# A nanobody against a rhodanese-related sulfurtransferase

The surface covered by this nanobody is a mostly helical patch on a rhodanese-related sulfurtransferase from Paenibacillus, where nonpolar side chains lie among charged ones. The structures are computed, so every effect on binding is a prediction rather than a measurement.

Target sequence: MFFAYMIAAMLLVYAYRRWVPIHGLKLMKCSELTQAKKDHPNLKVLDVRDVSEYTACHLKESVNISLGRLPFVWDKELSTEDEVIIVTPNRSEGLLAARKLKKVGFKSLFYLTDDCHSCTSSR

Starting nanobody: EVQLVESGGGLVQAGGSLRLFCAASGFTFRDFNVAWLRQAPGKRREWVALILTDGDTEYADSVKDRFTISRDNAKNTVSLQMNSLKPEDTAIYFCARSSDFQPPLWGQGTQVTVSS

Backbone model:
């Protein structure tokens, strides 16, 4: 019974981290992207999909660092002073990426909530 | 104590092969993503290969089709099979593990030298 509580608590924490946005994460739609680039001069667009998905189709001028690589290599492409828009159709991956970046000191994070279907609309 | 130890490095002729191993103590690799990175003299450390907890793999373009990362949870090790080695692959190779919000834990590294 005591161990069942511990397992249930771990499952709840796991679910919470995959579905609930972190405090301070700003949600954004594709229609707002052009204005956001004007309003945020240090803006970086981060695509957290794997390399094959990124190579096939991605937003122009975006940086690809897969979610698994992110903790190992984020500082090659990003600085904690950057404002970062996280792009992925997978919401749980997007929220996990935001948590990873906030933990290392990023202060201005955005997640695109809709799918920029992107290759015909990208620059 | 929690640590990673790389082994299997050495001197090899171009075109040859080496297999690197990363052994964990104090934790179980099953619960962590594991990466191999390398650092050549005078250069920044660069990512080489990644294996996720579910077994999915990802490779840098410079080593794709030549290197294979694999995991053995029963032995608590991760390995990097390196084939068709080139002088450009000469570097100190490090393994590292990470989870959701734990920072990477790095090994001490093992030297790989590829002679022409």
């Amino acid at each position: 019974m005591f161990f069942a509580y511990m397992i249930a608590a771990m499952l709840l924490v796991y679910a919470y981290r995959r579905w609930v946005p972190i405090h301070g994460l700003k949600l954004m739609k594709c229609s707002e992207l052009t204005q956001a680039k004007k309003d945020h001069p240090n803006l970086k667009v981060l695509d957290v999909r794997d390399v094959s998905e990124y190579t096939a189709c991605h937003l122009k001028e975006s940086v690809n660092i897969s979610l698994g690589r992110l903790p190992f290599v984020w500082d090659k492409e990003l600085s904690t002073e950057d404002e970062v828009i996280i792009v992925t159709p997978n919401r749980s991956e997007g929220l996990l990426a935001a948590r990873k970046l906030k933990k290392v000191g990023f202060k201005s994070l955005f997640y695109l909530t809709d799918d920029c279907h992107s290759c015909t609309s990208s620059r | 104590e929690v640590q990673l130890v790389e082994s299997g490095g050495g001197l090899v002729q171009a075109g040859g092969s080496l297999r690197l191993f990363c052994a964990a103590s104090g934790f179980t690799f099953r619960d962590f993503n594991v990466a191999w990175l390398r650092q050549a003299p005078g250069k920044r450390r660069e990512w080489v290969a990644l294996i996720l907890t579910d077994g999915d793999t990802e490779y840098a373009d410079s080593v794709k089709d030549r290197f294979t990362i694999s995991r053995d949870n029963a032995k608590n090790t991760v390995s990097l099979q390196m084939n068709s080695l080139k002088p450009e692959d000469t570097a100190i190779y490090f393994c590292a593990r990470s989870s959701d919000f734990q920072p990477p834990l790095w090994g001490q590294g093992t030297q790989v030298t590829v002679s022409s």

Numbering is sequential along each chain, and all mutations are in the binder. At the start, binder A35, L50, A96, S98 and P104 gather around target F72. Binder W47 lies against target R69 and V73, while E58 forms a salt bridge with R69 and a hydrogen bond with target S66. Each variant is built on and compared with the incumbent, the best design so far.

## F32->Y and P104->V

This pair is predicted to be harmless but no help, so the starting design stays. Neither aromatic at CDR1 position 32 holds a steady contact. In CDR3, valine rests on target P71 and F72 as proline does, suggesting that another compact nonpolar residue can fill this place.

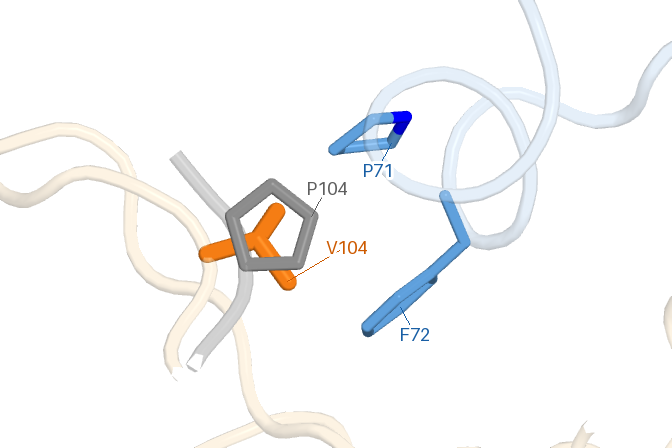
P104->V beside target P71 and F72, with the old side chain gray, the new one orange and target residues blue. These views use one predicted model apiece and draw its polar contacts as dashes; the discussion ignores those that don't recur across predictions.

## R97->H, S98->Y, D100->G and P104->L

The variant scores far below the incumbent and cannot be placed reliably on the target. Among these CDR3 residues, S98 and P104 sit against target P71 and F72, whereas R97 and D100 only graze the surface. Tyrosine and leucine may overfill that space.

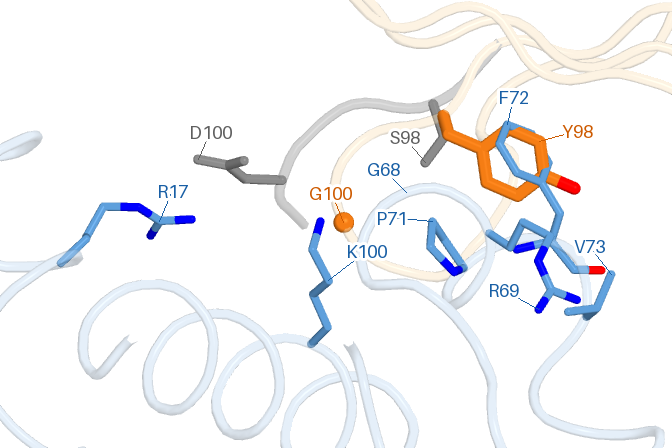
S98->Y and D100->G laid onto the earlier pose, near target P71, F72 and K100.

## D56->T, F101->I, Q102->T and P103->G

These mutations are predicted to be harmful, and the binding mode becomes uncertain. Of the residues replaced, only F101 makes firm contacts, lying against target R17 and hydrogen bonding through the backbone to K103. Isoleucine could disturb this, or glycine could loosen CDR3.

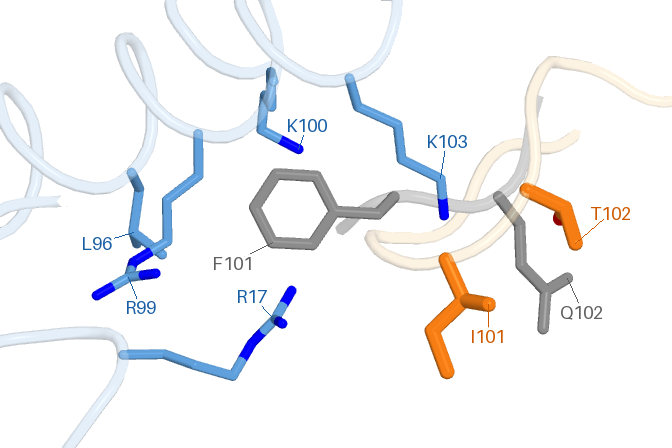
F101->I and Q102->T laid onto the earlier pose, near target R17 and K103.

## S98->M and F101->I

The modelled interface deteriorates sharply, leaving no dependable arrangement. Methionine puts a long chain where serine meets target P71 and F72, and isoleucine again replaces the ring beside target R17. Either could be responsible.

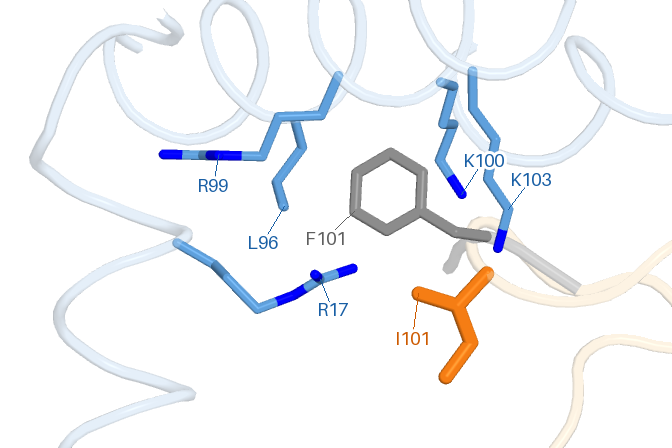
F101->I laid onto the earlier pose, near target R17 and K103.

## N33->Y and R97->P

A much weaker binder is expected, with no clear docking position. N33 in CDR1 skims target G68 and F72, and R97 skims F72. Little direct contact is at stake, so crowding by tyrosine or backbone strain from proline is a plausible cause.

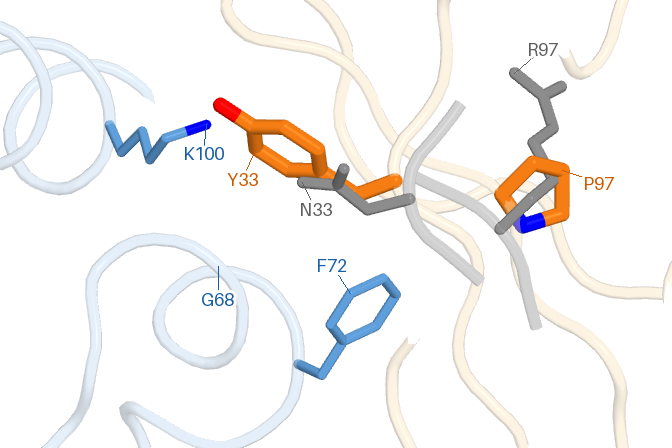
N33->Y and R97->P with target G68, F72 and K100.

## A35->I, D100->F, Q102->S and P104->A

This set is predicted to destabilize the complex severely, and its placement is unreliable. A35 and P104 both touch target F72, so enlarging one and shrinking the other may spoil the fit. Phenylalanine also removes a negative charge near target R17 and K100.

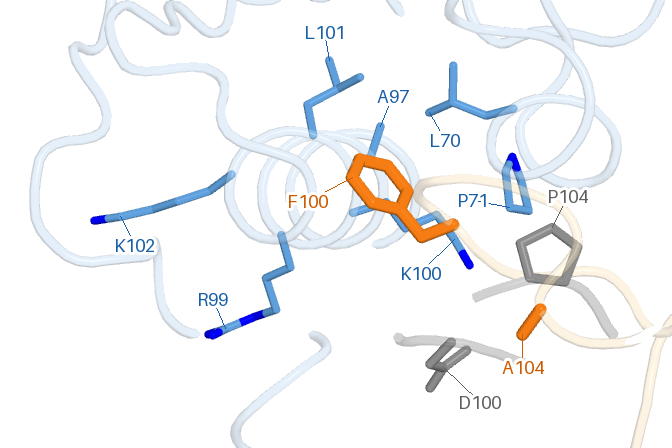
D100->F and P104->A laid onto the earlier pose, near target P71 and K100.

## N33->Y, L52->T, S98->E and F101->E

The result falls far below the incumbent, without a settled orientation. L52 in CDR2 only brushes target G68. More suspect are the glutamate introduced against nonpolar P71 and F72, the loss of the binder's F101 ring, and the added bulk at 33.

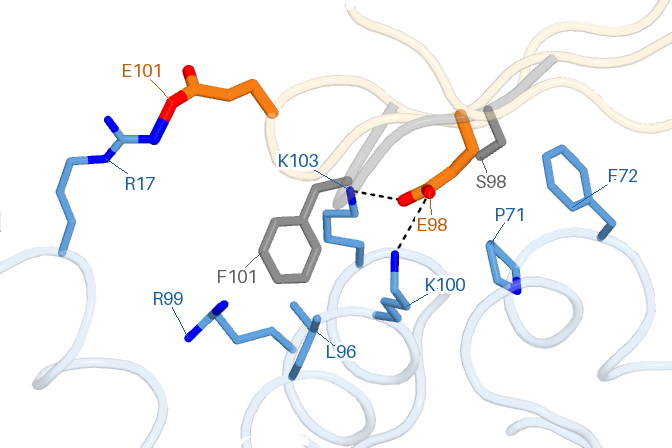
S98->E and F101->E with target R17, P71, F72 and K103.

## L50->Y, A96->F, S99->D and P104->L

The modelled interface deteriorates greatly, and no convincing complex emerges. Binder L50 lies on target G68, R69 and F72, and A96 and P104 also touch F72. Enlarging them all probably leaves too little room for that ring.

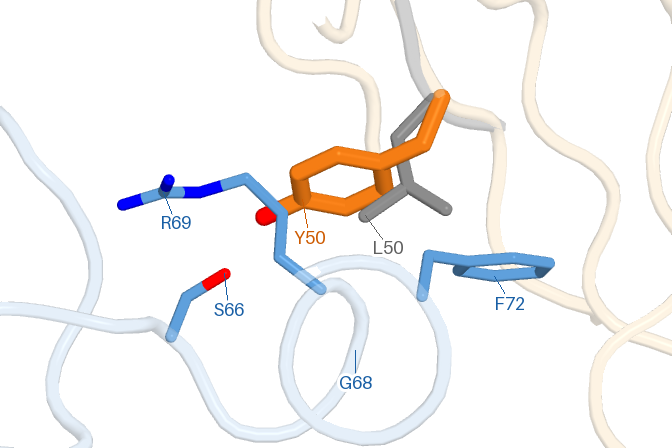
L50->Y laid onto the earlier pose, near target G68, R69 and F72.

## A35->Q and F101->R

The pair is predicted to be very harmful, with the docking left unresolved. Glutamine brings a longer, polar chain to the alanine site against target F72. Arginine puts positive charge near target R17 and K103, which may repel it.

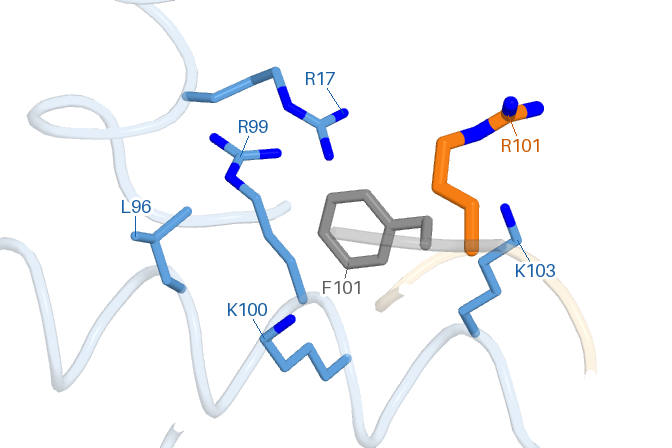
F101->R laid onto the earlier pose, near target R17, K100 and K103.

## R30->S, S99->N, F101->L and Q102->S

This variant scores above the starting design and becomes the incumbent, carrying all four mutations forward. The contacts do not explain the gain. Binder L101 and S102 have no steady partners in this model, N99 grazes target K100 as serine did, and position 30 stays out of contact. Evidently the contacts made by F101 are dispensable.

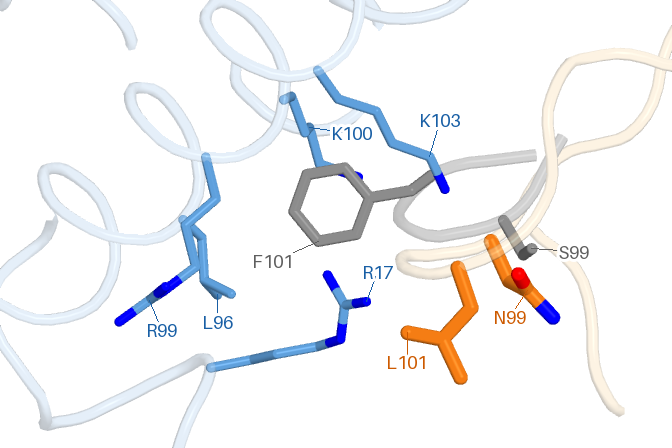
F101->L and S99->N with target R17, K100 and K103.

## E58->Y

This single mutation is predicted to destabilize the complex greatly, and the binder loses its defined position. In the incumbent, CDR2 residue E58 lies against target D50 and V51, hydrogen bonds to S66 and the V51 backbone, and forms a salt bridge with R69. A carboxylate can serve several such partners at once, which a bulky, neutral tyrosine is unlikely to manage.

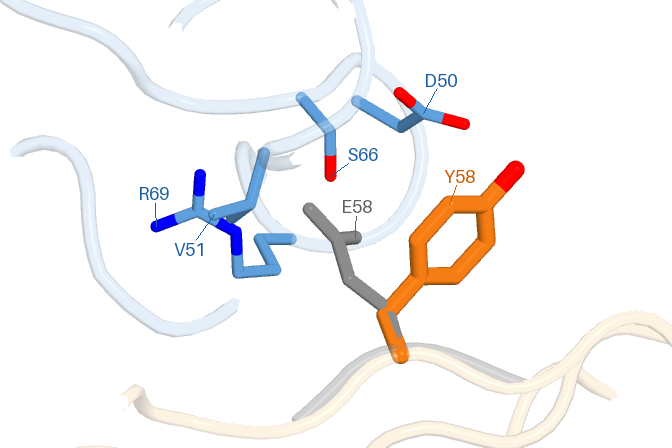
E58->Y laid onto the earlier pose, near target D50, V51, S66 and R69.

## S98->G and P103->D

The modelled interface improves, and both mutations enter the incumbent. Glycine keeps only slight contact with target P71 and F72, and position 103 has no steady partner before or after. Binder P104 slips off F72, while N99 gains a backbone hydrogen bond to target K100. A more flexible CDR3 may settle better, though neither mutation can be credited alone.

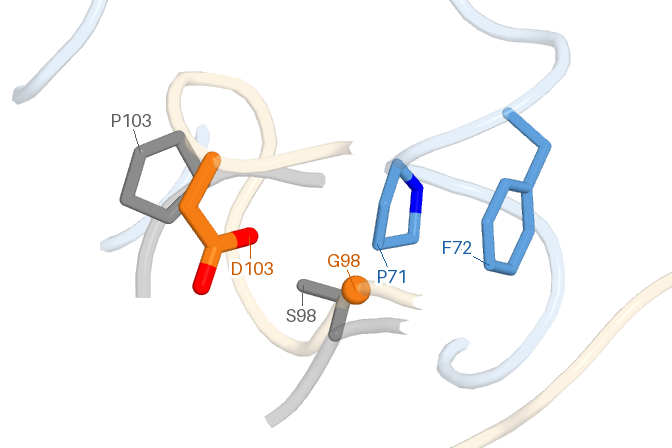
S98->G and P103->D with target P71 and F72.

## N33->Y and G98->Y

The variant is expected to be a far weaker binder, with no trustworthy placement. Both original residues sit at the edge of target F72, touching it only lightly. As with the earlier tyrosines at these positions, the space may be too tight for a ring.

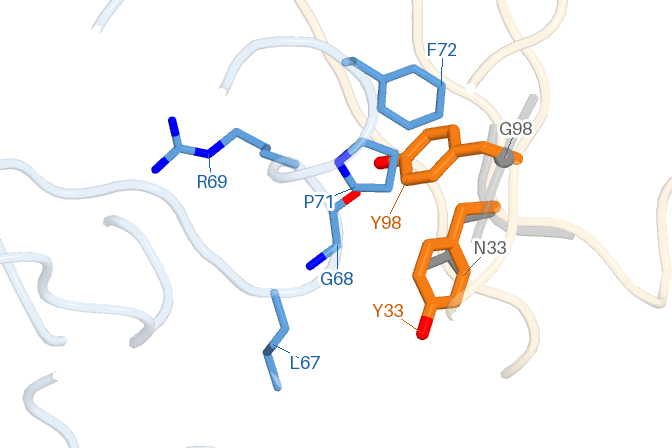
G98->Y and N33->Y laid onto the earlier pose, near target G68, P71 and F72.

## A96->W, N99->I, L101->I and P104->G

These mutations are predicted to be highly harmful and leave the binding mode undefined. In the current incumbent, binder L101 nestles among target L70, P71, W74, K100, L101 and V104, a largely nonpolar site that isoleucine, branching nearer the backbone, may fit poorly. Tryptophan could also crowd target F72, and the N99 hydrogen bond and P104 contact with P71 are put at risk.

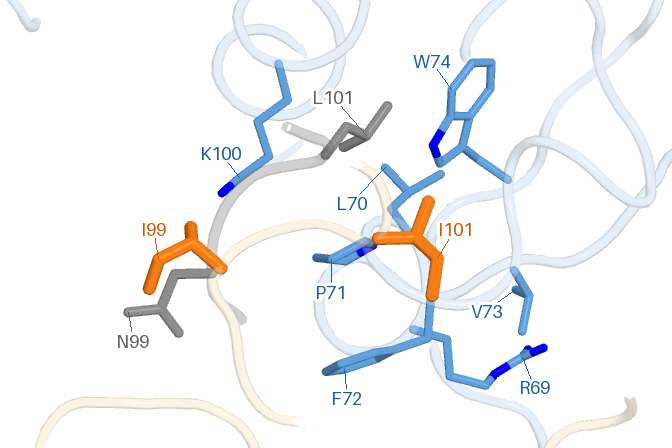
L101->I and N99->I laid onto the earlier pose, near target L70, P71, W74 and K100.

## R97->L, G98->S, N99->M and L101->F

This variant scores far below the incumbent, although it still docks. Binder S98 regains contact with target P71 and F72, and L97 grazes F72 as arginine did, but M99 lacks the hydrogen bond to K100. Binder F101 lies on target L67, P71 and L96, away from much of the leucine's site. Binder W47 and E58 also lose their hold on target V51, suggesting that CDR3 changes shift the wider interface.

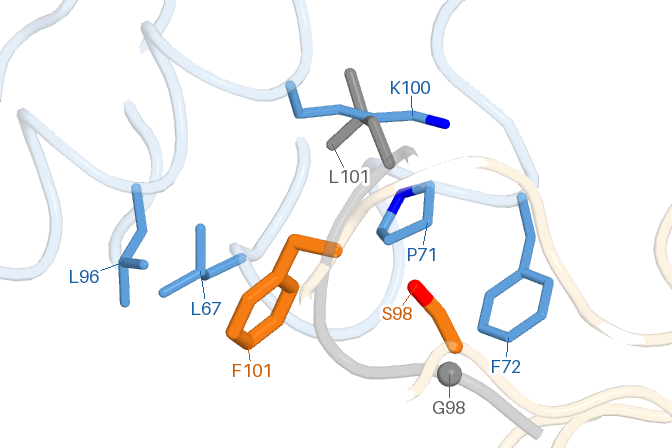
L101->F and G98->S with the old binder laid onto the new pose, near target L67, P71, F72 and L96.

## D56->R

This charge reversal in CDR2 is predicted to be helpful and is kept. Neither residue makes a steady target contact, so the reason is unclear, although a longer-range electrostatic effect is possible.

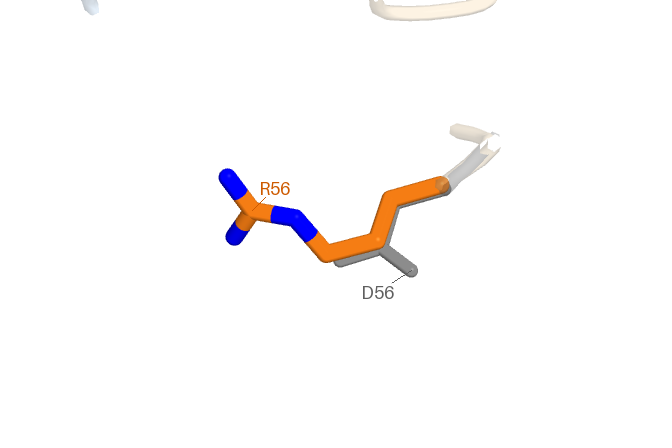
D56->R, with no target residue close enough to be drawn.

## The resulting design

The overall best carries R30->S, D56->R, S98->G, S99->N, F101->L, Q102->S and P103->D. It is predicted to bind far better than the start, and its interface is modelled with confidence.

Final nanobody: EVQLVESGGGLVQAGGSLRLFCAASGFTFSDFNVAWLRQAPGKRREWVALILTDGRTEYADSVKDRFTISRDNAKNTVSLQMNSLKPEDTAIYFCARGNDLSDPLWGQGTQVTVSS

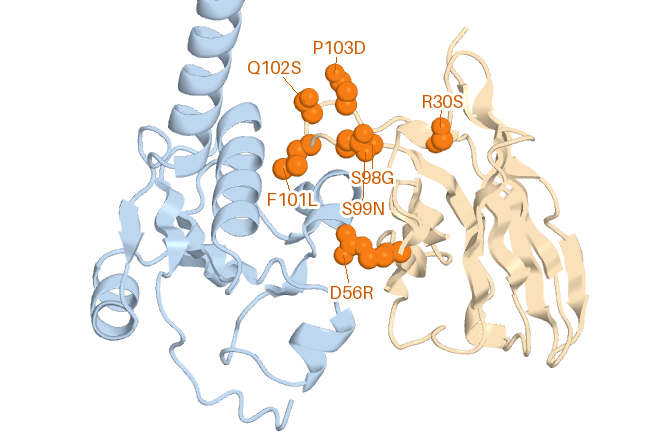
The whole final complex, with the target pale blue, the binder pale orange and side chains that differ from the start as orange spheres.

## What this target wants

The predictions favor a close nonpolar fit around target F72, supplied by binder A35, L37, A96, P104 and W106, with L50 on nearby G68. Valine appears tolerated at 104. They also favor glutamate at 58 for target S66, R69 and the V51 backbone, with binder W47 lying alongside on V51 and R69.

In CDR3, the preferred combination has glycine at 98 and leucine at 101, which reaches the nonpolar site around target L70, W74 and V104. Binder N99 hydrogen bonds through the backbone to target K100, and D100 forms salt bridges with K100 and K103. Arginine is favored over aspartate at 56, for reasons the contacts do not reveal.

The clearest thing to avoid is tyrosine at 58. Larger residues at 33, 35, 50, 96 and 98, and isoleucine or a charge at 101, also accompany predicted losses, but they appear only alongside other mutations, so those warnings are less certain.